Side-chain changes in a minibinder against a DUF4440 domain-containing protein

The target was a DUF4440 domain-containing protein, modelled with this sequence: MELSDHLLMLERQLQQAEVRADRQALEALLADDFLEFGVSGGRWDKAQVLASLPQQVFIERRISEFAVQCLGADLAQVTYLCHNAAAPGRAASSAWRSSLWRCQEGRWQMLFHQGTPRPSA

The starting minibinder had 75 residues: MEKILKKLPNLSEAEGRALVEAMMRAVERRQERRGAPLNTADIAEIVRRVAARRGIKLSPEQAGHLYRYLSNDIL

Backbone model:
């Protein structure tokens, strides 16, 4: 499996409702030094994500324009356009996303994530 | 929804659901009026104001849970 296919699979796993509600799955996918600057301006570390993500409203997401740039043998930058589906009381939206993934002992974990919202048309 | 309601044990299920739905509508209305997504300060203000208008006392911890639920800010 090519690295880009593997990282796309991992990004999609983090978008699944069952994974977002599963502490063990999140612990496996997020580095201990994980940091996010969220699309609405919050700052989140791993402990905060584990405690808070299962309580966040679930919105179906779709990825397009997925790209990977290898920064080293064990470090990759991921970028994509994330499309959030419309839901009751919430219009569809999109955001540019970037992530850094680090490989240690054959396992890739996300160490950084950032969302930049796109204005609605 | 059910998980956030468990963080509001001082409210019945019906009261908690009504509160969360009122907050969601307030977020939606302000976003529509502004033509842009709300930032974290806007959402925190809505949590405080909607609870106060309904006579509902929220602990700081509960307000934080509601803020995080409404913001959809993680991943």
């Amino acid at each position: 499996m090519e690295l880009s296919d593997h990282l796309l699979m991992l990004e999609r796993q983090l978008q699944q409702a069952e994974v977002r509600a599963d502490r063990q799955a999140l612990e496996a996918l997020l580095a201990d030094d994980f940091l996010e600057f969220g699309v609405s301006g919050g700052r989140w570390d791993k402990a905060q994500v584990l405690a808070s993500l299962p309580q966040q409203v679930f919105i179906e997401r779709r990825i397009s324009e997925f790209a990977v740039q290898c920064l080293g043998a064990d470090l990759a930058q991921v970028t994509y356009l994330c499309h959030n589906a419309a839901a009751p009381g919430r219009a569809a939206s999109s955001a540019w996303r970037s992530s850094l993934w680090r490989c240690q002992e054959g396992r890739w974990q996300m160490l950084f994530h950032q969302g930049t919202p796109r204005p609605s048309a | 929804m059910e998980k956030i309601l468990k963080k509001l044990p001082n409210l019945s299920e019906a009261e908690g659901r009504a509160l969360v739905e009122a907050m969601m509508r307030a977020v939606e209305r302000r976003q529509e009026r502004r033509g842009a997504p709300l930032n974290t300060a806007d959402i925190a203000e809505i949590v405080r104001r909607v609870a106060a208008r309904r006579g509902i006392k929220l602990s700081p911890e509960q307000a934080g849970h509601l803020y995080r639920y409404l913001s959809n800010d993680i991943l």

All structures and binding effects described here were predicted by computation, and none was measured experimentally.

The first candidate carried E28G/S71N, and computed binding went up. In binder helix 2, Glu28 had rested against target Gly89, which glycine only grazed. In the binder's C-terminal tail, Asn71 exchanged a faint contact with target Ser40 for equally faint ones with Trp44 and Gln56. Elsewhere, binder Arg25, Pro37 and Arg68 engaged target Gly89, Ser40 and Gln55, respectively, while backbone hydrogen bonds to target Ser40 and Arg90 disappeared. The benefit may therefore have been indirect, and neither change could be credited alone. This candidate became the parent sequence.

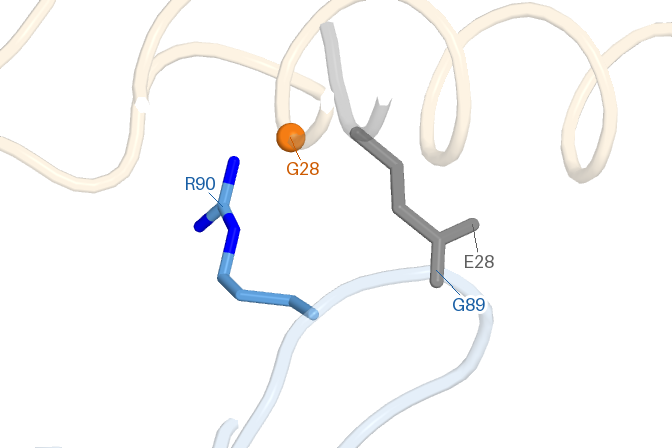
E28G beside target Gly89 and Arg90, with the old side chain gray, the new one orange and target residues blue. These views use one predicted model apiece and draw its polar contacts as dashes; the text counts only contacts that most of the models share.

With E21D, predicted affinity stayed about level. Glu21 in binder helix 2 had only brushed target Pro88, so the shorter aspartate, which made no lasting contact, probably had little to lose. The change was not kept.

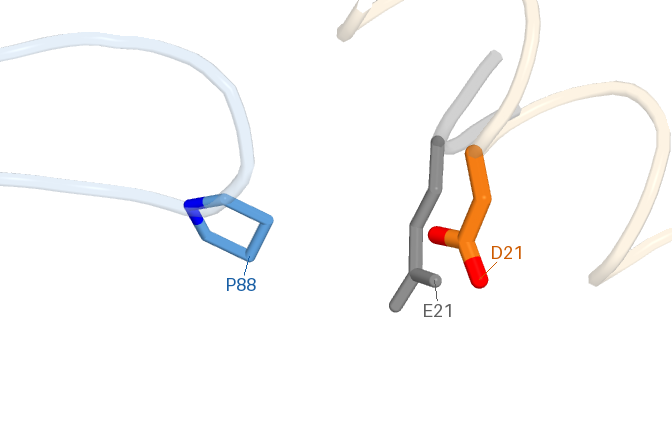
E21D beside target Pro88.

R25A left computed binding essentially unchanged and was set aside. Arg25 in binder helix 2 had lain against target Gly89, which alanine scarcely reached, suggesting that this contact contributed little.

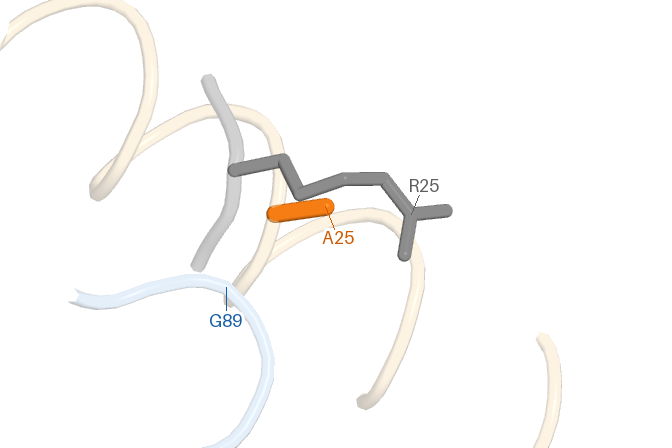
R25A beside target Gly89.

For R68Y/L75E, predicted affinity fell sharply. In the parent sequence, Arg68 of helix 4 hydrogen-bonded to target Gln55, and the terminal Leu75 nestled against target Glu36, Met110 and His113. The candidate could not be placed reliably on the target, so its contacts were unknown. A carboxylate near target Glu36 might have been repelled, but the changes were not separated, and both were dropped.

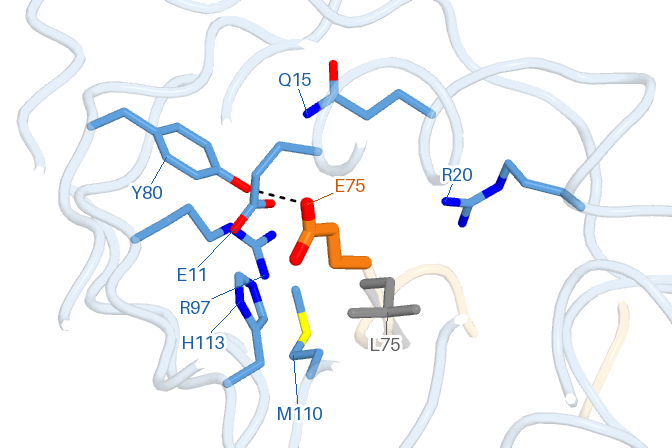
L75E with target residues including Arg20, Met110 and His113.

E21Y/R68Y was expected to reduce affinity and was not retained. Binder Tyr21 made fuller contact with target Pro88 than glutamate had. Binder Tyr68 lay against target Trp44, Ser52 and Gln55 but lacked arginine's hydrogen bond to Gln55. The added aromatic contact may not have repaid that loss, although Tyr21 could also have been responsible.

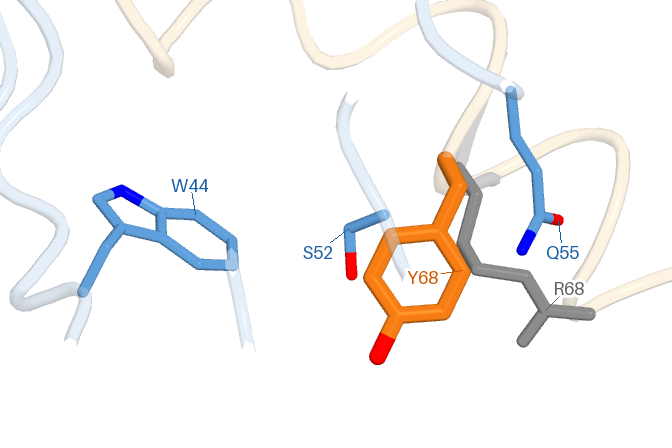
R68Y beside target Trp44, Ser52 and Gln55.

K3E made no appreciable difference to computed binding, and the parent sequence stood. Lys3 in binder helix 1 had skimmed target Ala21 and Pro54, whereas glutamate held no stable contact. Tolerance of a charge reversal was consistent with a peripheral position.

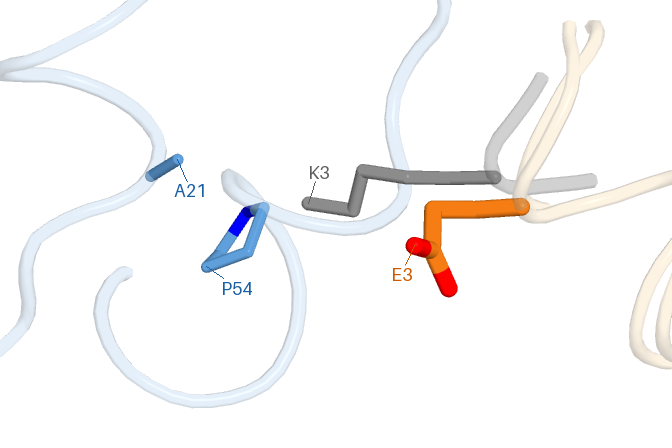
K3E beside target Ala21 and Pro54.

With R25H/L75D, computed binding went down. Binder His25 preserved the contact with target Gly89. Binder Asp75 replaced leucine's packing with salt bridges to target Arg61 and Arg97 and a hydrogen bond to target His113. Nearby, binder Asn72 and Asp73 lost hydrogen bonds to target Gln56, and Asn72 also released target Arg61. The new charge pairs may have come at the expense of nonpolar contact and the seating of the tail. Neither change was kept.

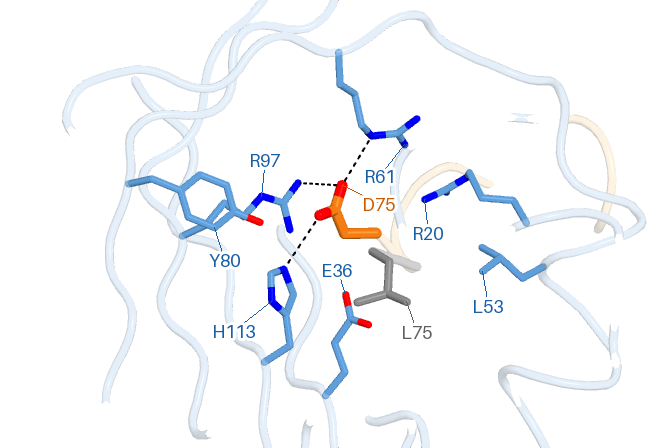
L75D with target residues including Glu36, Arg61, Arg97 and His113.

N72L produced a large rise in predicted affinity. In the binder's tail, Asn72 had hydrogen-bonded to target Gln56 and Arg61 and touched Ile59. Leucine gave up those bonds and fitted against target Gln56, Ile59 and Arg90. Binder Thr40, His65 and Arg68 also gained contacts with target Trp44, Gln55 and Ser52, respectively. Burying an amide costs it its bonds to water, so packing plausibly served this site better than asparagine's hydrogen bonds. The candidate became the parent sequence.

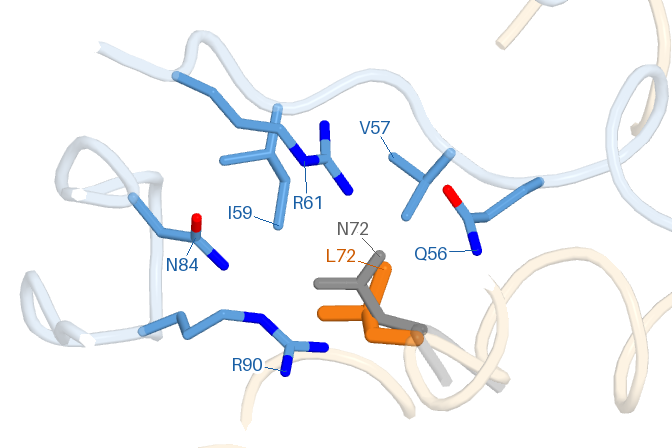
N72L with target residues including Gln56, Ile59, Arg61 and Arg90.

I74Y lowered computed binding and was discarded. Ile74 of the binder's tail had sat against target Trp44 and Val49. Tyrosine kept the Trp44 contact and the backbone hydrogen bond to target Gln56, but left Val49 for target Ser52, Leu53 and Gln56. Neighbouring binder Leu75 lost its packing against target Glu36, suggesting that the ring was too bulky for this hydrophobic site.

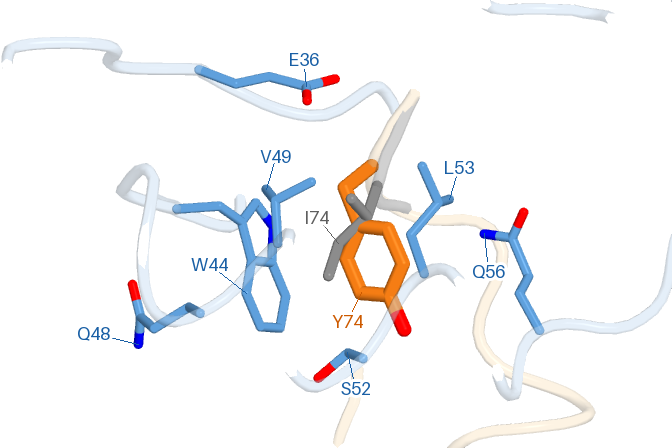
I74Y with target residues including Trp44, Val49, Ser52 and Leu53.

After L72T, predicted affinity was about the same, and leucine stayed in the parent sequence. Binder Thr72 still contacted target Gln56 and Ile59, though not Arg90. Those shared contacts therefore seemed more important than leucine's reach or its wholly nonpolar character.

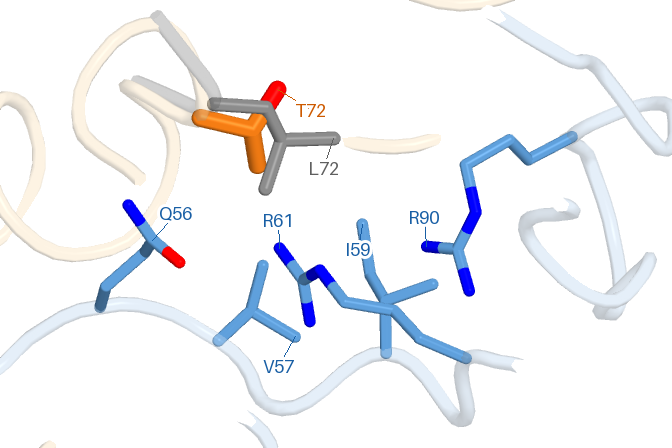
L72T with target residues including Gln56, Ile59 and Arg90.

Y69L/I74F was expected to reduce affinity greatly and was rejected. Tyr69 in binder helix 4 had met target Val57 through both side-chain packing and a backbone hydrogen bond, while binder Ile74 occupied the patch at target Trp44 and Val49. No dependable bound arrangement emerged for the candidate, so contacts could not explain the result or assign it to either change.

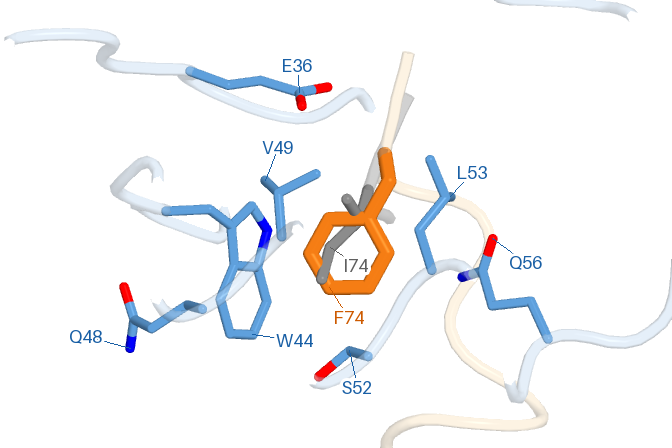
I74F with target residues including Trp44, Val49 and Gln56.

With N39S, computed binding held steady. Asparagine and serine in this binder loop both made only glancing contact with target Ser40, and the change was not adopted.

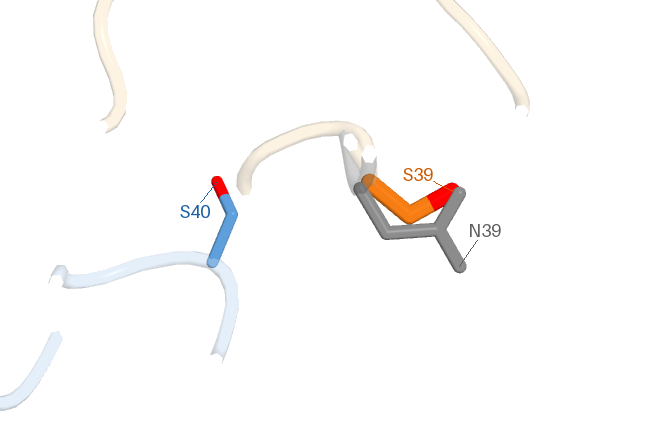
N39S beside target Ser40.

For V27L/R68I, predicted affinity fell steeply. In binder helix 2, Leu27 just reached target Arg90, where valine had made no persistent contact. Binder Ile68 still lay against target Ser52 and Gln55, but the hydrogen bonds to Gln55 from binder positions 68 and 65 were gone, and the tail's backbone bonds were rearranged. As with Tyr68, packing seemed a poor substitute for arginine's polar end, although neither replacement was tested alone. The parent sequence was retained.

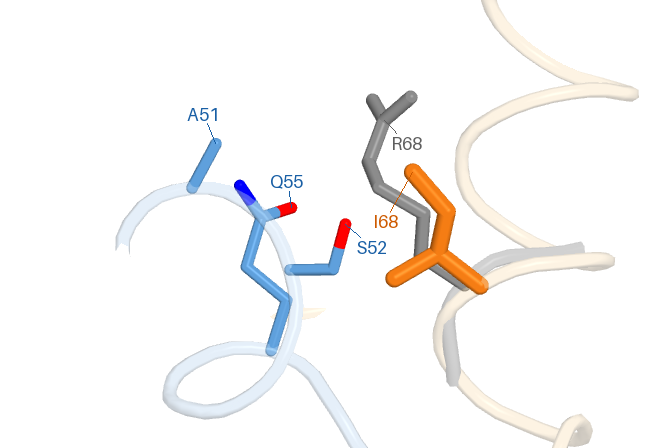
R68I beside target Ala51, Ser52 and Gln55.

Y69A/I74R sent computed binding far down and was not carried forward. Binder Ala69 preserved the backbone hydrogen bond with target Val57 but lost the ring's packing. Binder Arg74 stayed against target Trp44 and bonded to Ser52, while giving up target Val49 and the backbone bond to Gln56. Removing the ring and bringing a charge to a hydrophobic patch could each have been costly.

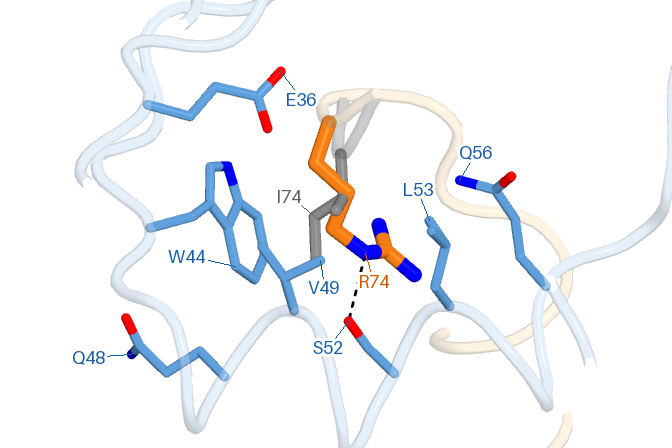
I74R with target residues including Trp44, Val49, Ser52 and Gln56.

Q31E was expected to enhance affinity. Gln31 in binder helix 2 had hardly met target Arg90, whereas the similarly sized glutamate formed a salt bridge with it. Binder Met24 and Val27 also closed against that arginine, and the backbone of binder Leu70 hydrogen-bonded to it. The complementary charge probably held this flexible target side chain where other binder residues could engage it. Glu31 entered the parent sequence.

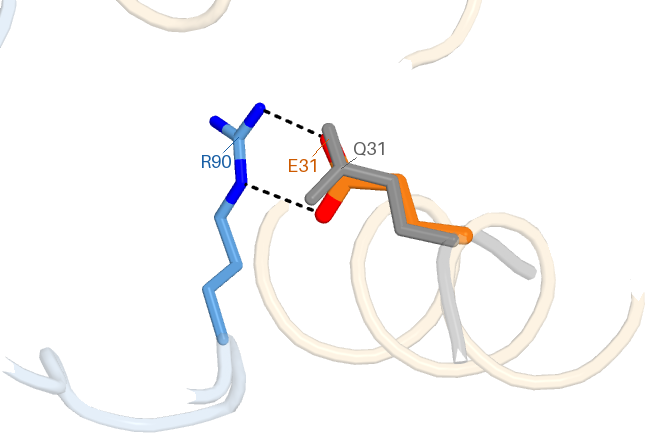
Q31E beside target Arg90.

With E32F/N71Y, predicted affinity dropped by a wide margin, and neither change was kept. In binder helix 2, Phe32 lost glutamate's marginal contact with target Ala91. Binder Tyr71 leaned on target Ser40 and Trp44 but no longer made the backbone hydrogen bond to target Gln56. Binder Leu38 and Thr40 lost their own interactions with target Ser40 and Trp44, so the tyrosine may have displaced them, though an effect of Phe32 could not be excluded.

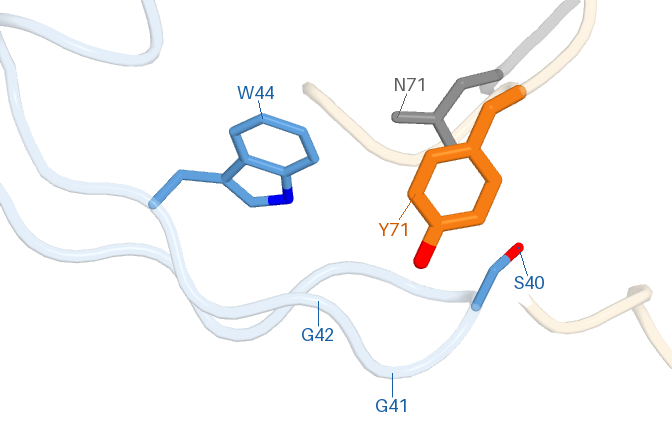
N71Y beside target Ser40, Gly41, Gly42 and Trp44.

L75K brought computed binding down, leaving the parent sequence in place. Binder Lys75 kept the backbone hydrogen bonds to target Arg20, Glu36 and Arg61, touched target Met110 and His113, and formed a salt bridge with target Glu11. It lost leucine's packing against target Glu36 and Leu53. As with aspartate, a new charge pair apparently did not replace a well-fitting nonpolar side chain.

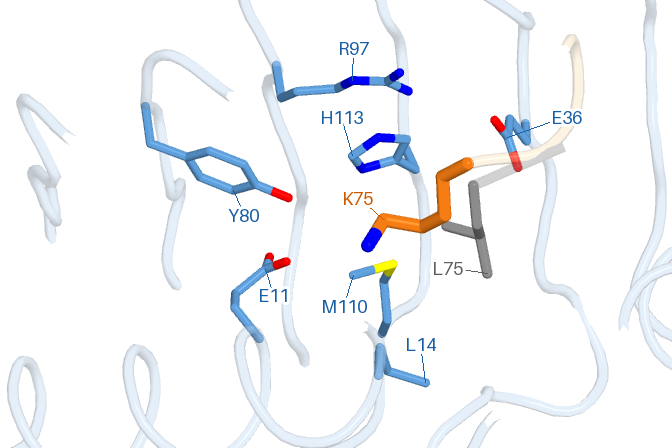
L75K with target residues including Glu11, Glu36, Met110 and His113.

The highest-ranked design carried E28G/Q31E/S71N/N72L, with a confidently modelled interface and predicted binding far above that of the start: MEKILKKLPNLSEAEGRALVEAMMRAVGRREERRGAPLNTADIAEIVRRVAARRGIKLSPEQAGHLYRYLNLDIL

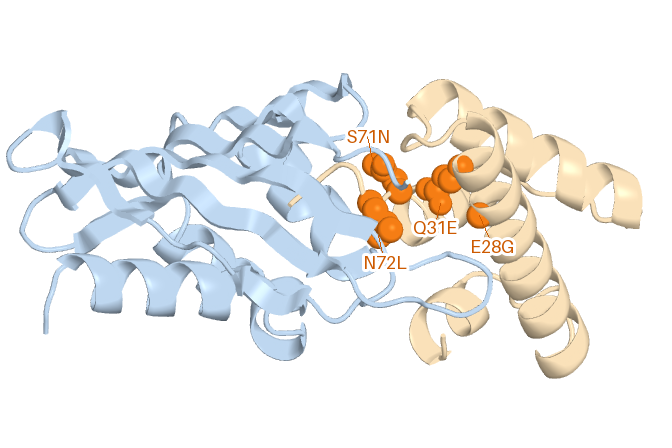
The whole final complex, with the target pale blue, the binder pale orange and side chains that differ from the start as orange spheres.

Overall, the predictions favored a binder anchored by its C-terminal tail and the adjoining end of helix 4. Position 72 did best with a side chain that packed against target Gln56 and Ile59, either leucine or threonine in preference to asparagine. Aliphatic Ile74 suited target Trp44, Val49 and Leu53, and Leu75 suited the site by target Glu36 and His113. Binder Asp73 hydrogen-bonded to the target loop around Ser40 and to Trp44, but was never varied.

On the binder's helices, the predictions favored an acid at position 31 opposite target Arg90. They also supported hydrogen-bonding Arg68 at target Gln55 and aromatic Tyr69 at target Val57, although that evidence, like the case for Gly28 and Asn71, came only from paired changes. Binder positions 3, 21, 25 and 39 tolerated the single changes tried. The predictions disfavored either charge at position 75, aromatic or charged side chains at 74 and, less certainly, a bulky ring at 71, even where these formed new contacts.